# Substitutions in a nanobody designed against a bacterial DUF4326 protein

Target, a DUF4326 domain-containing protein or part of one: MSDLITQPMRIQRKRVKGWRLPANTVCVTRPGPWGNPFGSASEFNEAVECCSELRHVPEWMDFEKGQRILWIIEHMDELKGKNLACYCPPEKRCHADMLLIWSNL

Starting nanobody (VHH): QVQLQESGGGLVQAGGSLRLSCTASGRTEILGFMGWFRQAPGKEREFVATVSSLGRLTDYADSVKGRFTISRDNAKNTVYLQMNSLKPEDTAVYYCAARPRPIRRSVDEYNYWGQGTQVTVSS

Modelled complex:
Amino acid sequence: MSDLITQPMRIQRKRVKGWRLPANTVCVTRPGPWGNPFGSASEFNEAVECCSELRHVPEWMDFEKGQRILWIIEHMDELKGKNLACYCPPEKRCHADMLLIWSNL
Amino acid sequence: QVQLQESGGGLVQAGGSLRLSCTASGRTEILGFMGWFRQAPGKEREFVATVSSLGRLTDYADSVKGRFTISRDNAKNTVYLQMNSLKPEDTAVYYCAARPRPIRRSVDEYNYWGQGTQVTVSS
């Protein structure tokens, strides 16, 4: 029962008084280290693909954003088994979607 | 579930060209790198080419560099392999493959495979 389909999930973080991050949950929003430094989930996803394959920031990628991605790749195992919280509504694609999958492989 | 369907194989003379296509269906949003492998009779399946999800990173086996080009059209969920300057040793069944796991570099981590399409290069 611990495969990614049935366990860790994406949680919508709320901007309301009294809301707290649930137990066993990591916030993946900016400005935190897990935040998406790019303009879209698709760009984030490809950045992770490329930096993971190359093990360095490719020349065509913004260096600071690429360094953030390398950090995320290096620390990805820390997310295993944890829910991921972001502000995006459940129906919107978010960089958290693939982080959830990748970290639980 | 992801399904991969190859097309475009056939018989071609040495020096000729073919373009293979691979169309993905199902939960295609989870796919990262997609690529091509090939297997000649009596040999192990070998890597040919791969391309990242937005097309910005490609890689090729040494035996095909300069002759083959991989590309991707995400609007059609299709990956292409343009094969130029074909040689008899390129004769093989070509398989489309995809993986959702960009963290690992090994080709053994490809999770989804097509049925294969035959390419035969005659002298």

The site is largely helical. On its acidic side, target Glu46 hydrogen-bonds to the binder's CDR2 loop, Glu49 to binder Ser53, and Glu53 forms a salt bridge with binder Arg99. CDR3 also reaches target Met76, Trp102 and Leu105.

Nothing here is measured in a laboratory: all structures and outcomes are computed predictions. Numbering is sequential along each chain, not an antibody scheme. Substitutions are always in the binder, and each variant is built on and compared with the best design so far.

## 1. Positions 52, 99 and 103

With Ser52→Asp, Arg99→Ser and Ile103→Val, computed binding drops sharply. The variant cannot be placed reliably, so its contacts are unknown. Aspartate would put negative charge where binder Ser52 hydrogen-bonds to target Glu46, and serine cannot keep Arg99's salt bridge to target Glu53. Either could plausibly hurt.

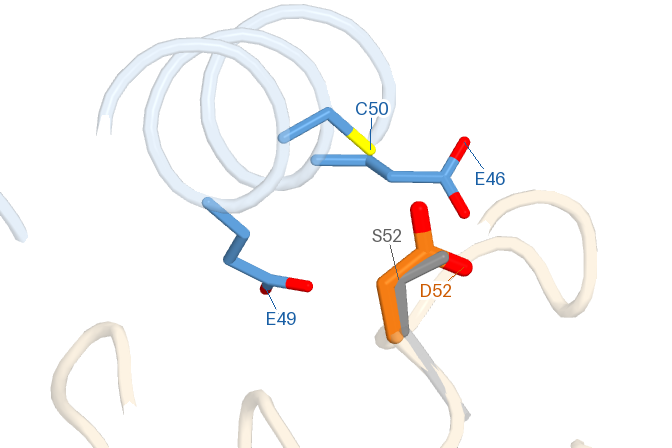
Ser52→Asp overlaid on the earlier pose, with the old side chain gray, the new one orange and target Glu46, Glu49 and Cys50 blue. Throughout, dashed lines are the polar contacts of just the one model drawn; the text counts only contacts that most of the models share.

## 2. Position 108

Asp108→Glu leaves computed binding about level. Neither acidic side chain makes lasting contact with the target from this CDR3 position, and the substitution is not kept.

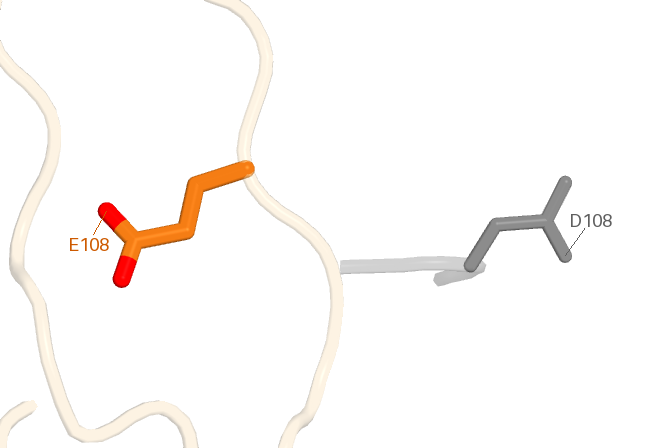
Asp108→Glu, with the old binder overlaid on the new pose and no target residue nearby.

## 3. Positions 29, 101 and 103

Glu29→Ile, Arg101→Lys and Ile103→Val make little difference to computed binding. Ile29 rests against target Arg93, which glutamate only grazes. Lys101 trades target Leu105 for Asn45, Glu49 and Trp102, while the shorter Val103 loses target Met76. Gains and losses may cancel, and the starting design stays.

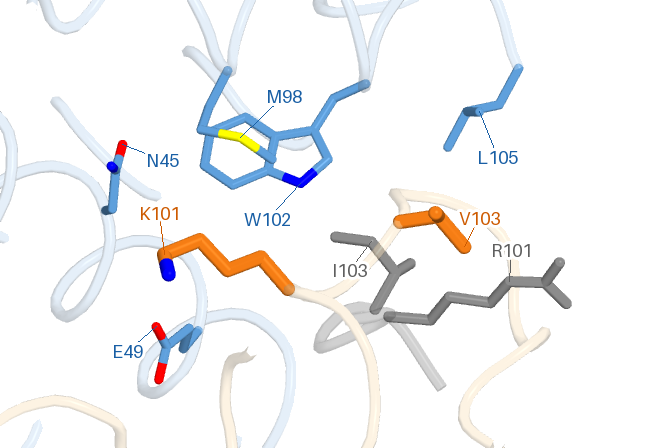
Arg101→Lys and Ile103→Val near target Asn45, Glu49, Trp102 and Leu105, with the old binder overlaid on the new pose.

## 4. Positions 100, 103 and 108

Computed binding goes up with Pro100→Ile, Ile103→Leu and Asp108→Glu, and all three are carried forward. Ile100 keeps proline's backbone hydrogen bond to target Trp102, and Glu108 stays off the target. Leu103 touches target Ile73 as well as Met76. Broader hydrophobic contact is a reasonable explanation, though no variant isolates it.

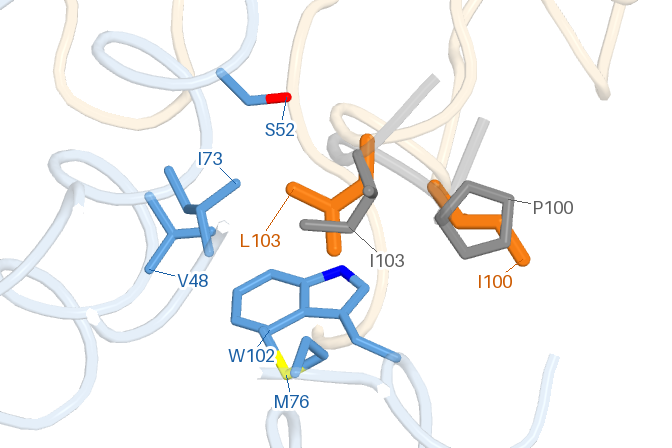
Ile103→Leu and Pro100→Ile beside target Ile73, Met76 and Trp102.

## 5. Positions 27, 52, 54 and 105

Arg27→Tyr, Ser52→Phe, Leu54→Asn and Arg105→Asn send computed binding far down, leaving no dependable model of the complex. Beforehand, Arg27 and Arg105 have little target contact. Suspicion therefore falls on CDR2: phenylalanine lacks binder Ser52's hydroxyl for target Glu46, and polar asparagine replaces a leucine lying against target Ser42, Glu43 and Glu46.

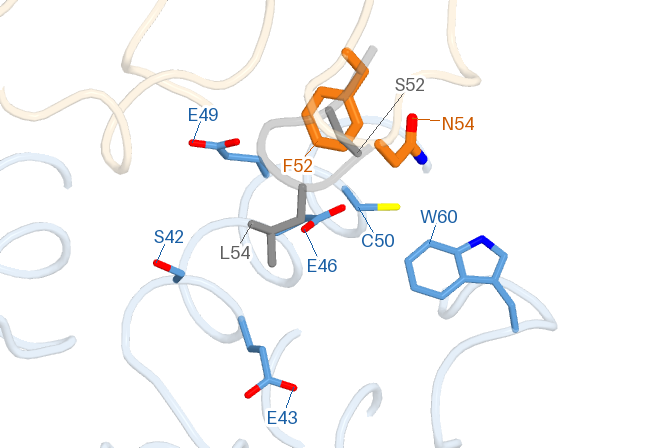
Ser52→Phe and Leu54→Asn near target Ser42, Glu43, Glu46 and Glu49.

## 6. Positions 29, 33, 101 and 107

Glu29→Asp, Phe33→Pro, Arg101→Asn and Val107→Ile raise computed binding, making this the best design so far. Asp29 only brushes target Arg93, against which glutamate rests, and Met98. Pro33 keeps target Glu49 but gives up Glu53, Asn101 retains target Leu105, and position 107 stays off the target. These contacts do not explain the gain.

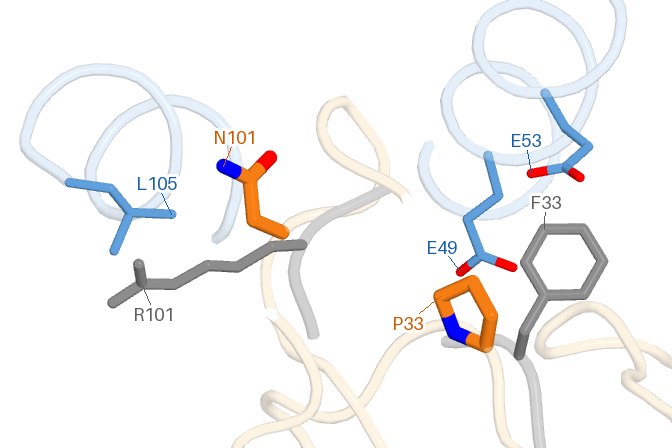
Phe33→Pro and Arg101→Asn with target Glu49, Glu53 and Leu105.

## 7. Position 55

Gly55→Phe alone brings computed binding down steeply. The backbone hydrogen bond to target Glu46 survives, and the ring adds no contact. Elsewhere, Leu103 gains a backbone hydrogen bond to target Ser52, while Arg105 loses its bond to the backbone of target Glu53 and leaves the like-charged target Arg55. CDR2 may need a turn that glycine adopts most easily.

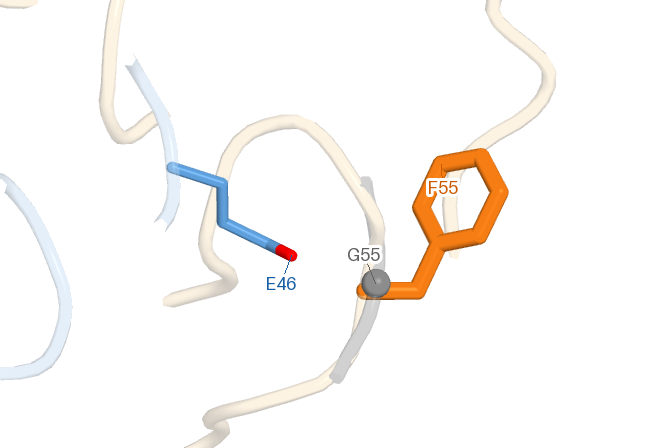
Gly55→Phe beside target Glu46.

## 8. Position 53

Computed binding falls a long way with Ser53→Thr. Threonine keeps serine's backbone and side-chain hydrogen bonds to target Glu49, and Arg105 even gains a salt bridge to target Glu53. The contacts do not account for the loss; perhaps the added methyl group crowds the loop.

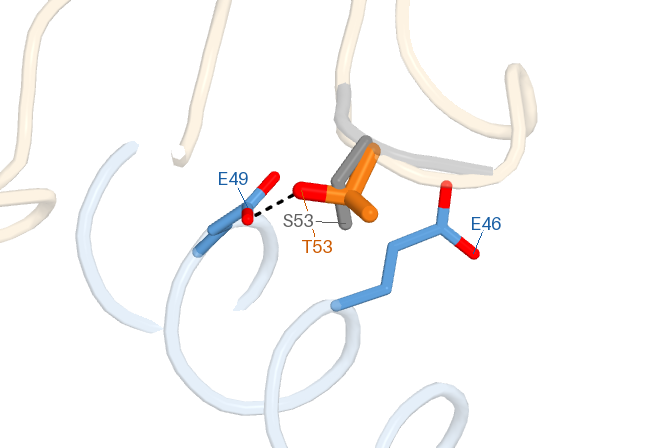
Ser53→Thr next to target Glu46 and Glu49.

## 9. Position 30

With Ile30→Arg, computed binding holds roughly steady. Both side chains lie against target Met98 and Ile101, arginine presumably through its hydrocarbon stem. Salt bridges appear from Asp29 to target Arg93 and from Arg105 to target Glu53, without evident benefit. Ile30 is retained.

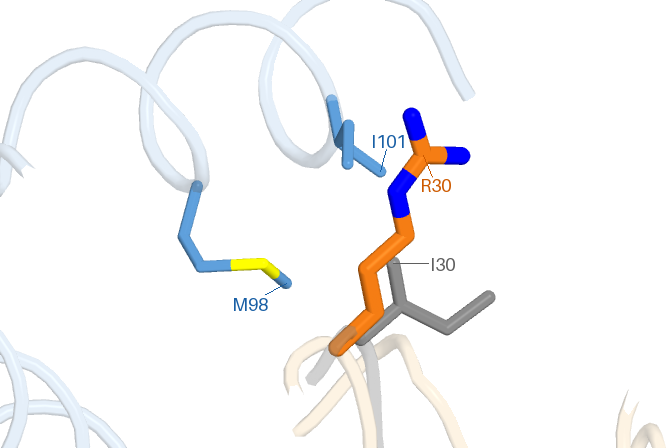
Ile30→Arg against target Met98 and Ile101.

## 10. Positions 30, 53, 57 and 102

Ile30→Phe, Ser53→Ala, Leu57→Ile and Pro102→His lower computed binding greatly, and the binder's placement becomes uncertain. Alanine removes the hydroxyl that bonds to target Glu49. The others reshape side chains that touch the target: Ile30 at Met98 and Ile101, Leu57 at Cys50, Glu53 and Leu54, and Pro102 at Glu49 and Trp102. Their effects cannot be separated.

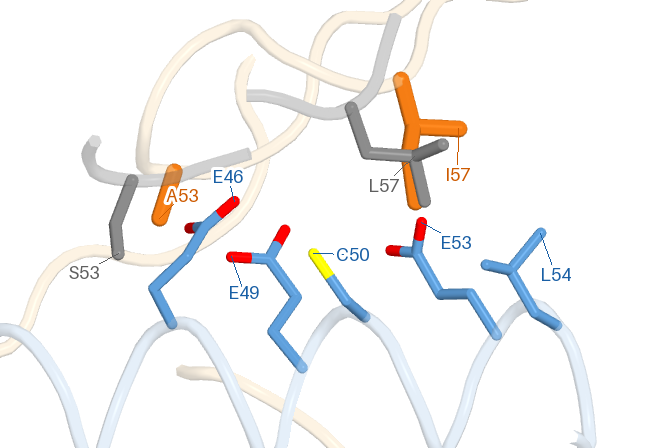
Leu57→Ile and Ser53→Ala near target Glu49, Cys50, Glu53 and Leu54.

## 11. Positions 30, 52 and 53

Combining Ile30→Glu, Ser52→Gly and Ser53→Tyr causes a large fall in computed binding, with no trustworthy pose. Both small hydroxyl groups serving target Glu46 and Glu49 are removed, and an acid replaces the isoleucine beside target Met98 and Ile101. Tyrosine is probably too bulky where even threonine is poorly tolerated.

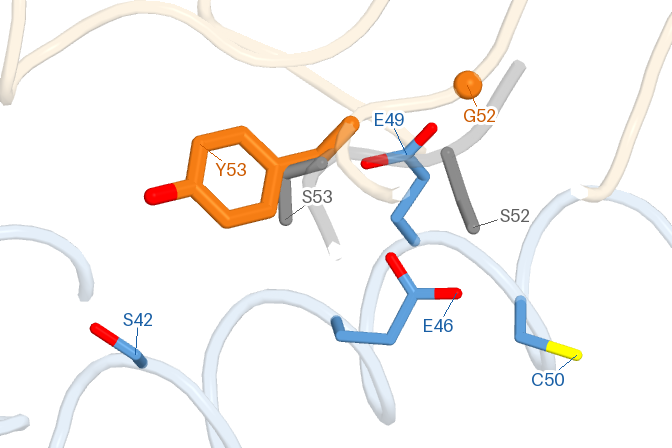
Ser53→Tyr and Ser52→Gly near target Ser42, Glu46, Glu49 and Cys50.

## 12. Positions 33, 56 and 105

Computed binding goes down with Pro33→Tyr, Arg56→Lys and Arg105→Thr. Tyr33 adds a hydrogen bond to the backbone of target Glu49 and reaches Glu53. Lys56 still touches target Glu46 and Trp60 but lacks arginine's salt bridge to Glu46. Thr105 escapes the like charge of target Arg55, yet loses the hydrogen bond to Glu53's backbone. The lost arginine interactions may outweigh the gains.

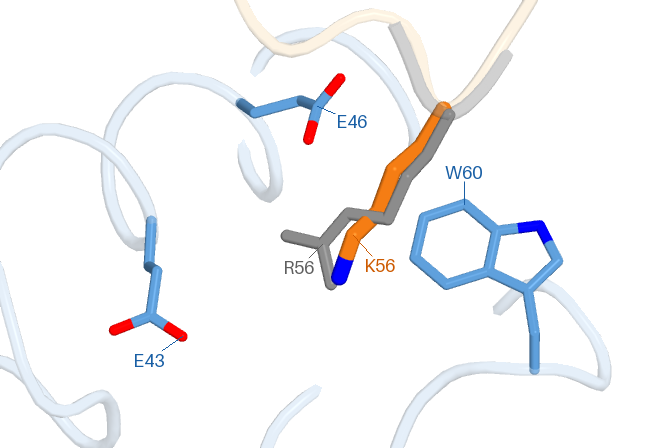
Arg56→Lys beside target Glu43, Glu46 and Trp60.

## 13. Positions 52, 102 and 105

Under Ser52→Asn, Pro102→Thr and Arg105→Tyr, computed binding declines steeply and no reliable arrangement emerges. The original residues hydrogen-bond to target Glu46, Ser52 and Glu53, respectively. Asparagine may fit poorly in serine's place, and losing proline may loosen CDR3, but neither idea is tested alone.

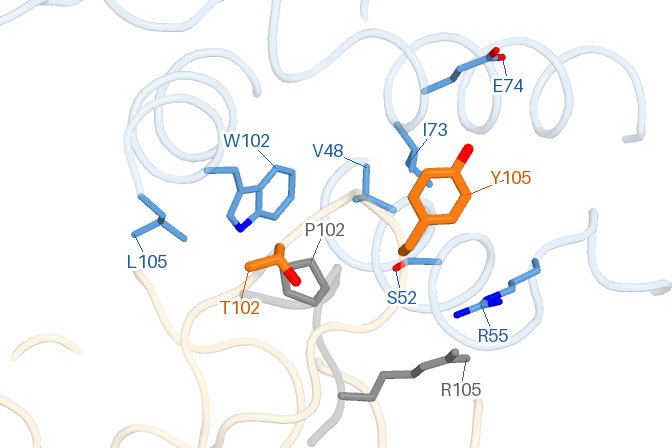
Arg105→Tyr and Pro102→Thr overlaid on the earlier pose, near target Ser52, Arg55, Ile73 and Trp102.

## 14. Position 54

Leu54→Ile takes computed binding down by a wide margin. Isoleucine still touches target Ser42 and Glu46 and keeps the backbone hydrogen bond to Glu46, but no longer reaches Glu43. A salt bridge from Arg105 to target Glu53 does not compensate. Since the side chains are isomers, shape seems to matter more than hydrophobicity.

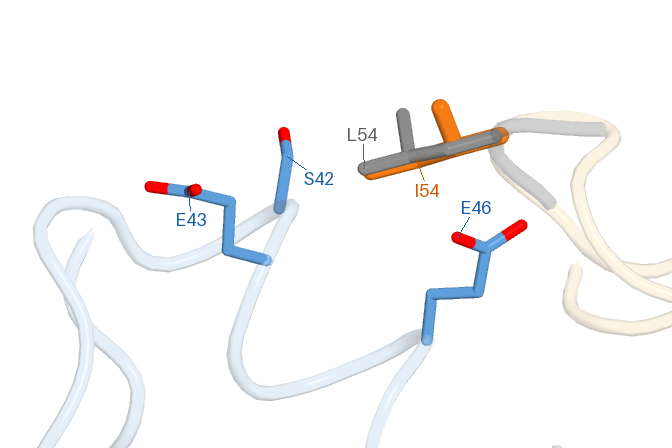
Leu54→Ile against target Ser42, Glu43 and Glu46.

## 15. Position 106

Ser106→Gly moves computed binding up and is carried forward. Neither residue has persistent contact with the target, so any effect is presumably indirect. Glycine's backbone freedom may help the neighboring CDR3 residues settle.

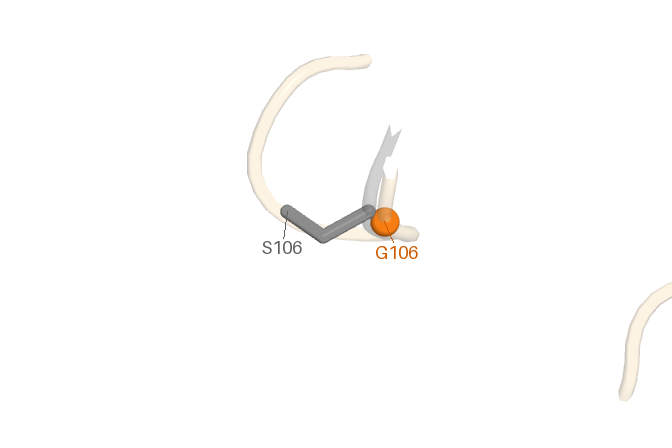
Ser106→Gly, with no target residue close enough to draw.

## 16. Positions 32, 57 and 99

Gly32→Asn, Leu57→Phe and Arg99→Gln leave computed binding much lower. Asn32 meets target Glu49 more fully than glycine, and Phe57 keeps leucine's contacts with target Cys50, Glu53 and Leu54. Neutral Gln99 forfeits the salt bridge to target Glu53, a plausible contributor. Pro33 also loses target Glu49, and Pro102 its backbone hydrogen bond to target Ser52.

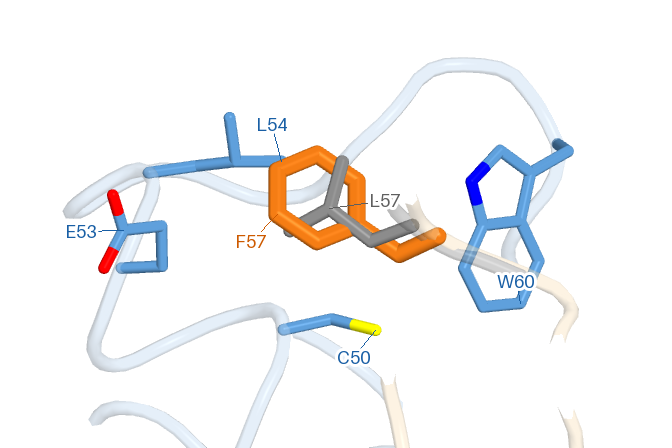
Leu57→Phe beside target Cys50, Glu53, Leu54 and Trp60.

## The final design and what the target favors

The best design overall is variant 15, which carries Glu29→Asp, Phe33→Pro, Pro100→Ile, Arg101→Asn, Ile103→Leu, Ser106→Gly, Val107→Ile and Asp108→Glu. Its computed binding is far above that of the starting design, and its interface is predicted with confidence.

Final sequence: QVQLQESGGGLVQAGGSLRLSCTASGRTDILGPMGWFRQAPGKEREFVATVSSLGRLTDYADSVKGRFTISRDNAKNTVYLQMNSLKPEDTAVYYCAARINPLRRGIEEYNYWGQGTQVTVSS

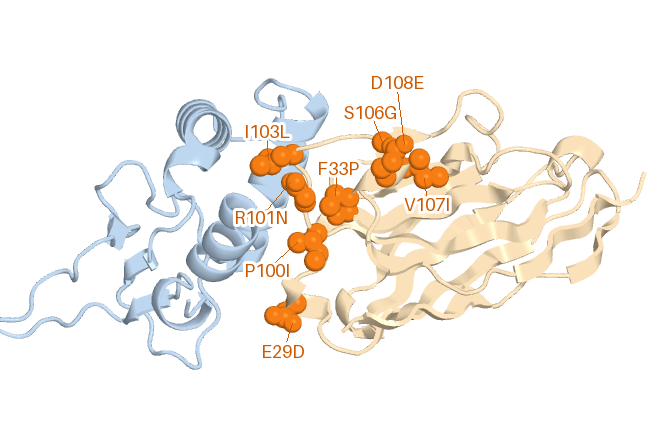
The final complex, with the target pale blue, the binder pale orange and side chains that differ from the start as orange spheres.

The predictions favor an intact CDR2, from binder Ser52 to Leu57, gripping target Glu46 and Glu49 through backbone groups and small hydroxyls. Single substitutions support serine at binder position 53, leucine at 54 and glycine at 55. Support for binder Ser52, Arg56 and Leu57 comes only from combined substitutions.

In CDR3, the predictions favor arginines at 99 and 105 facing target Glu53, proline at 102 against target Glu49 and Trp102, and leucine at 103 against target Ile73 and Met76, although none is tested alone. Binder position 100 contributes through its backbone, and glycine at 106 helps without touching the target. CDR1 looks more permissive, with position 30 accepting isoleucine or arginine.

The predictions argue against added bulk or branching near the backbone at binder positions 53 to 55 and, less certainly, against removing the positive charge that faces target Glu53. They also caution against judging a substitution by an extra salt bridge, since new ones appear here in variants whose computed binding is unchanged or far lower.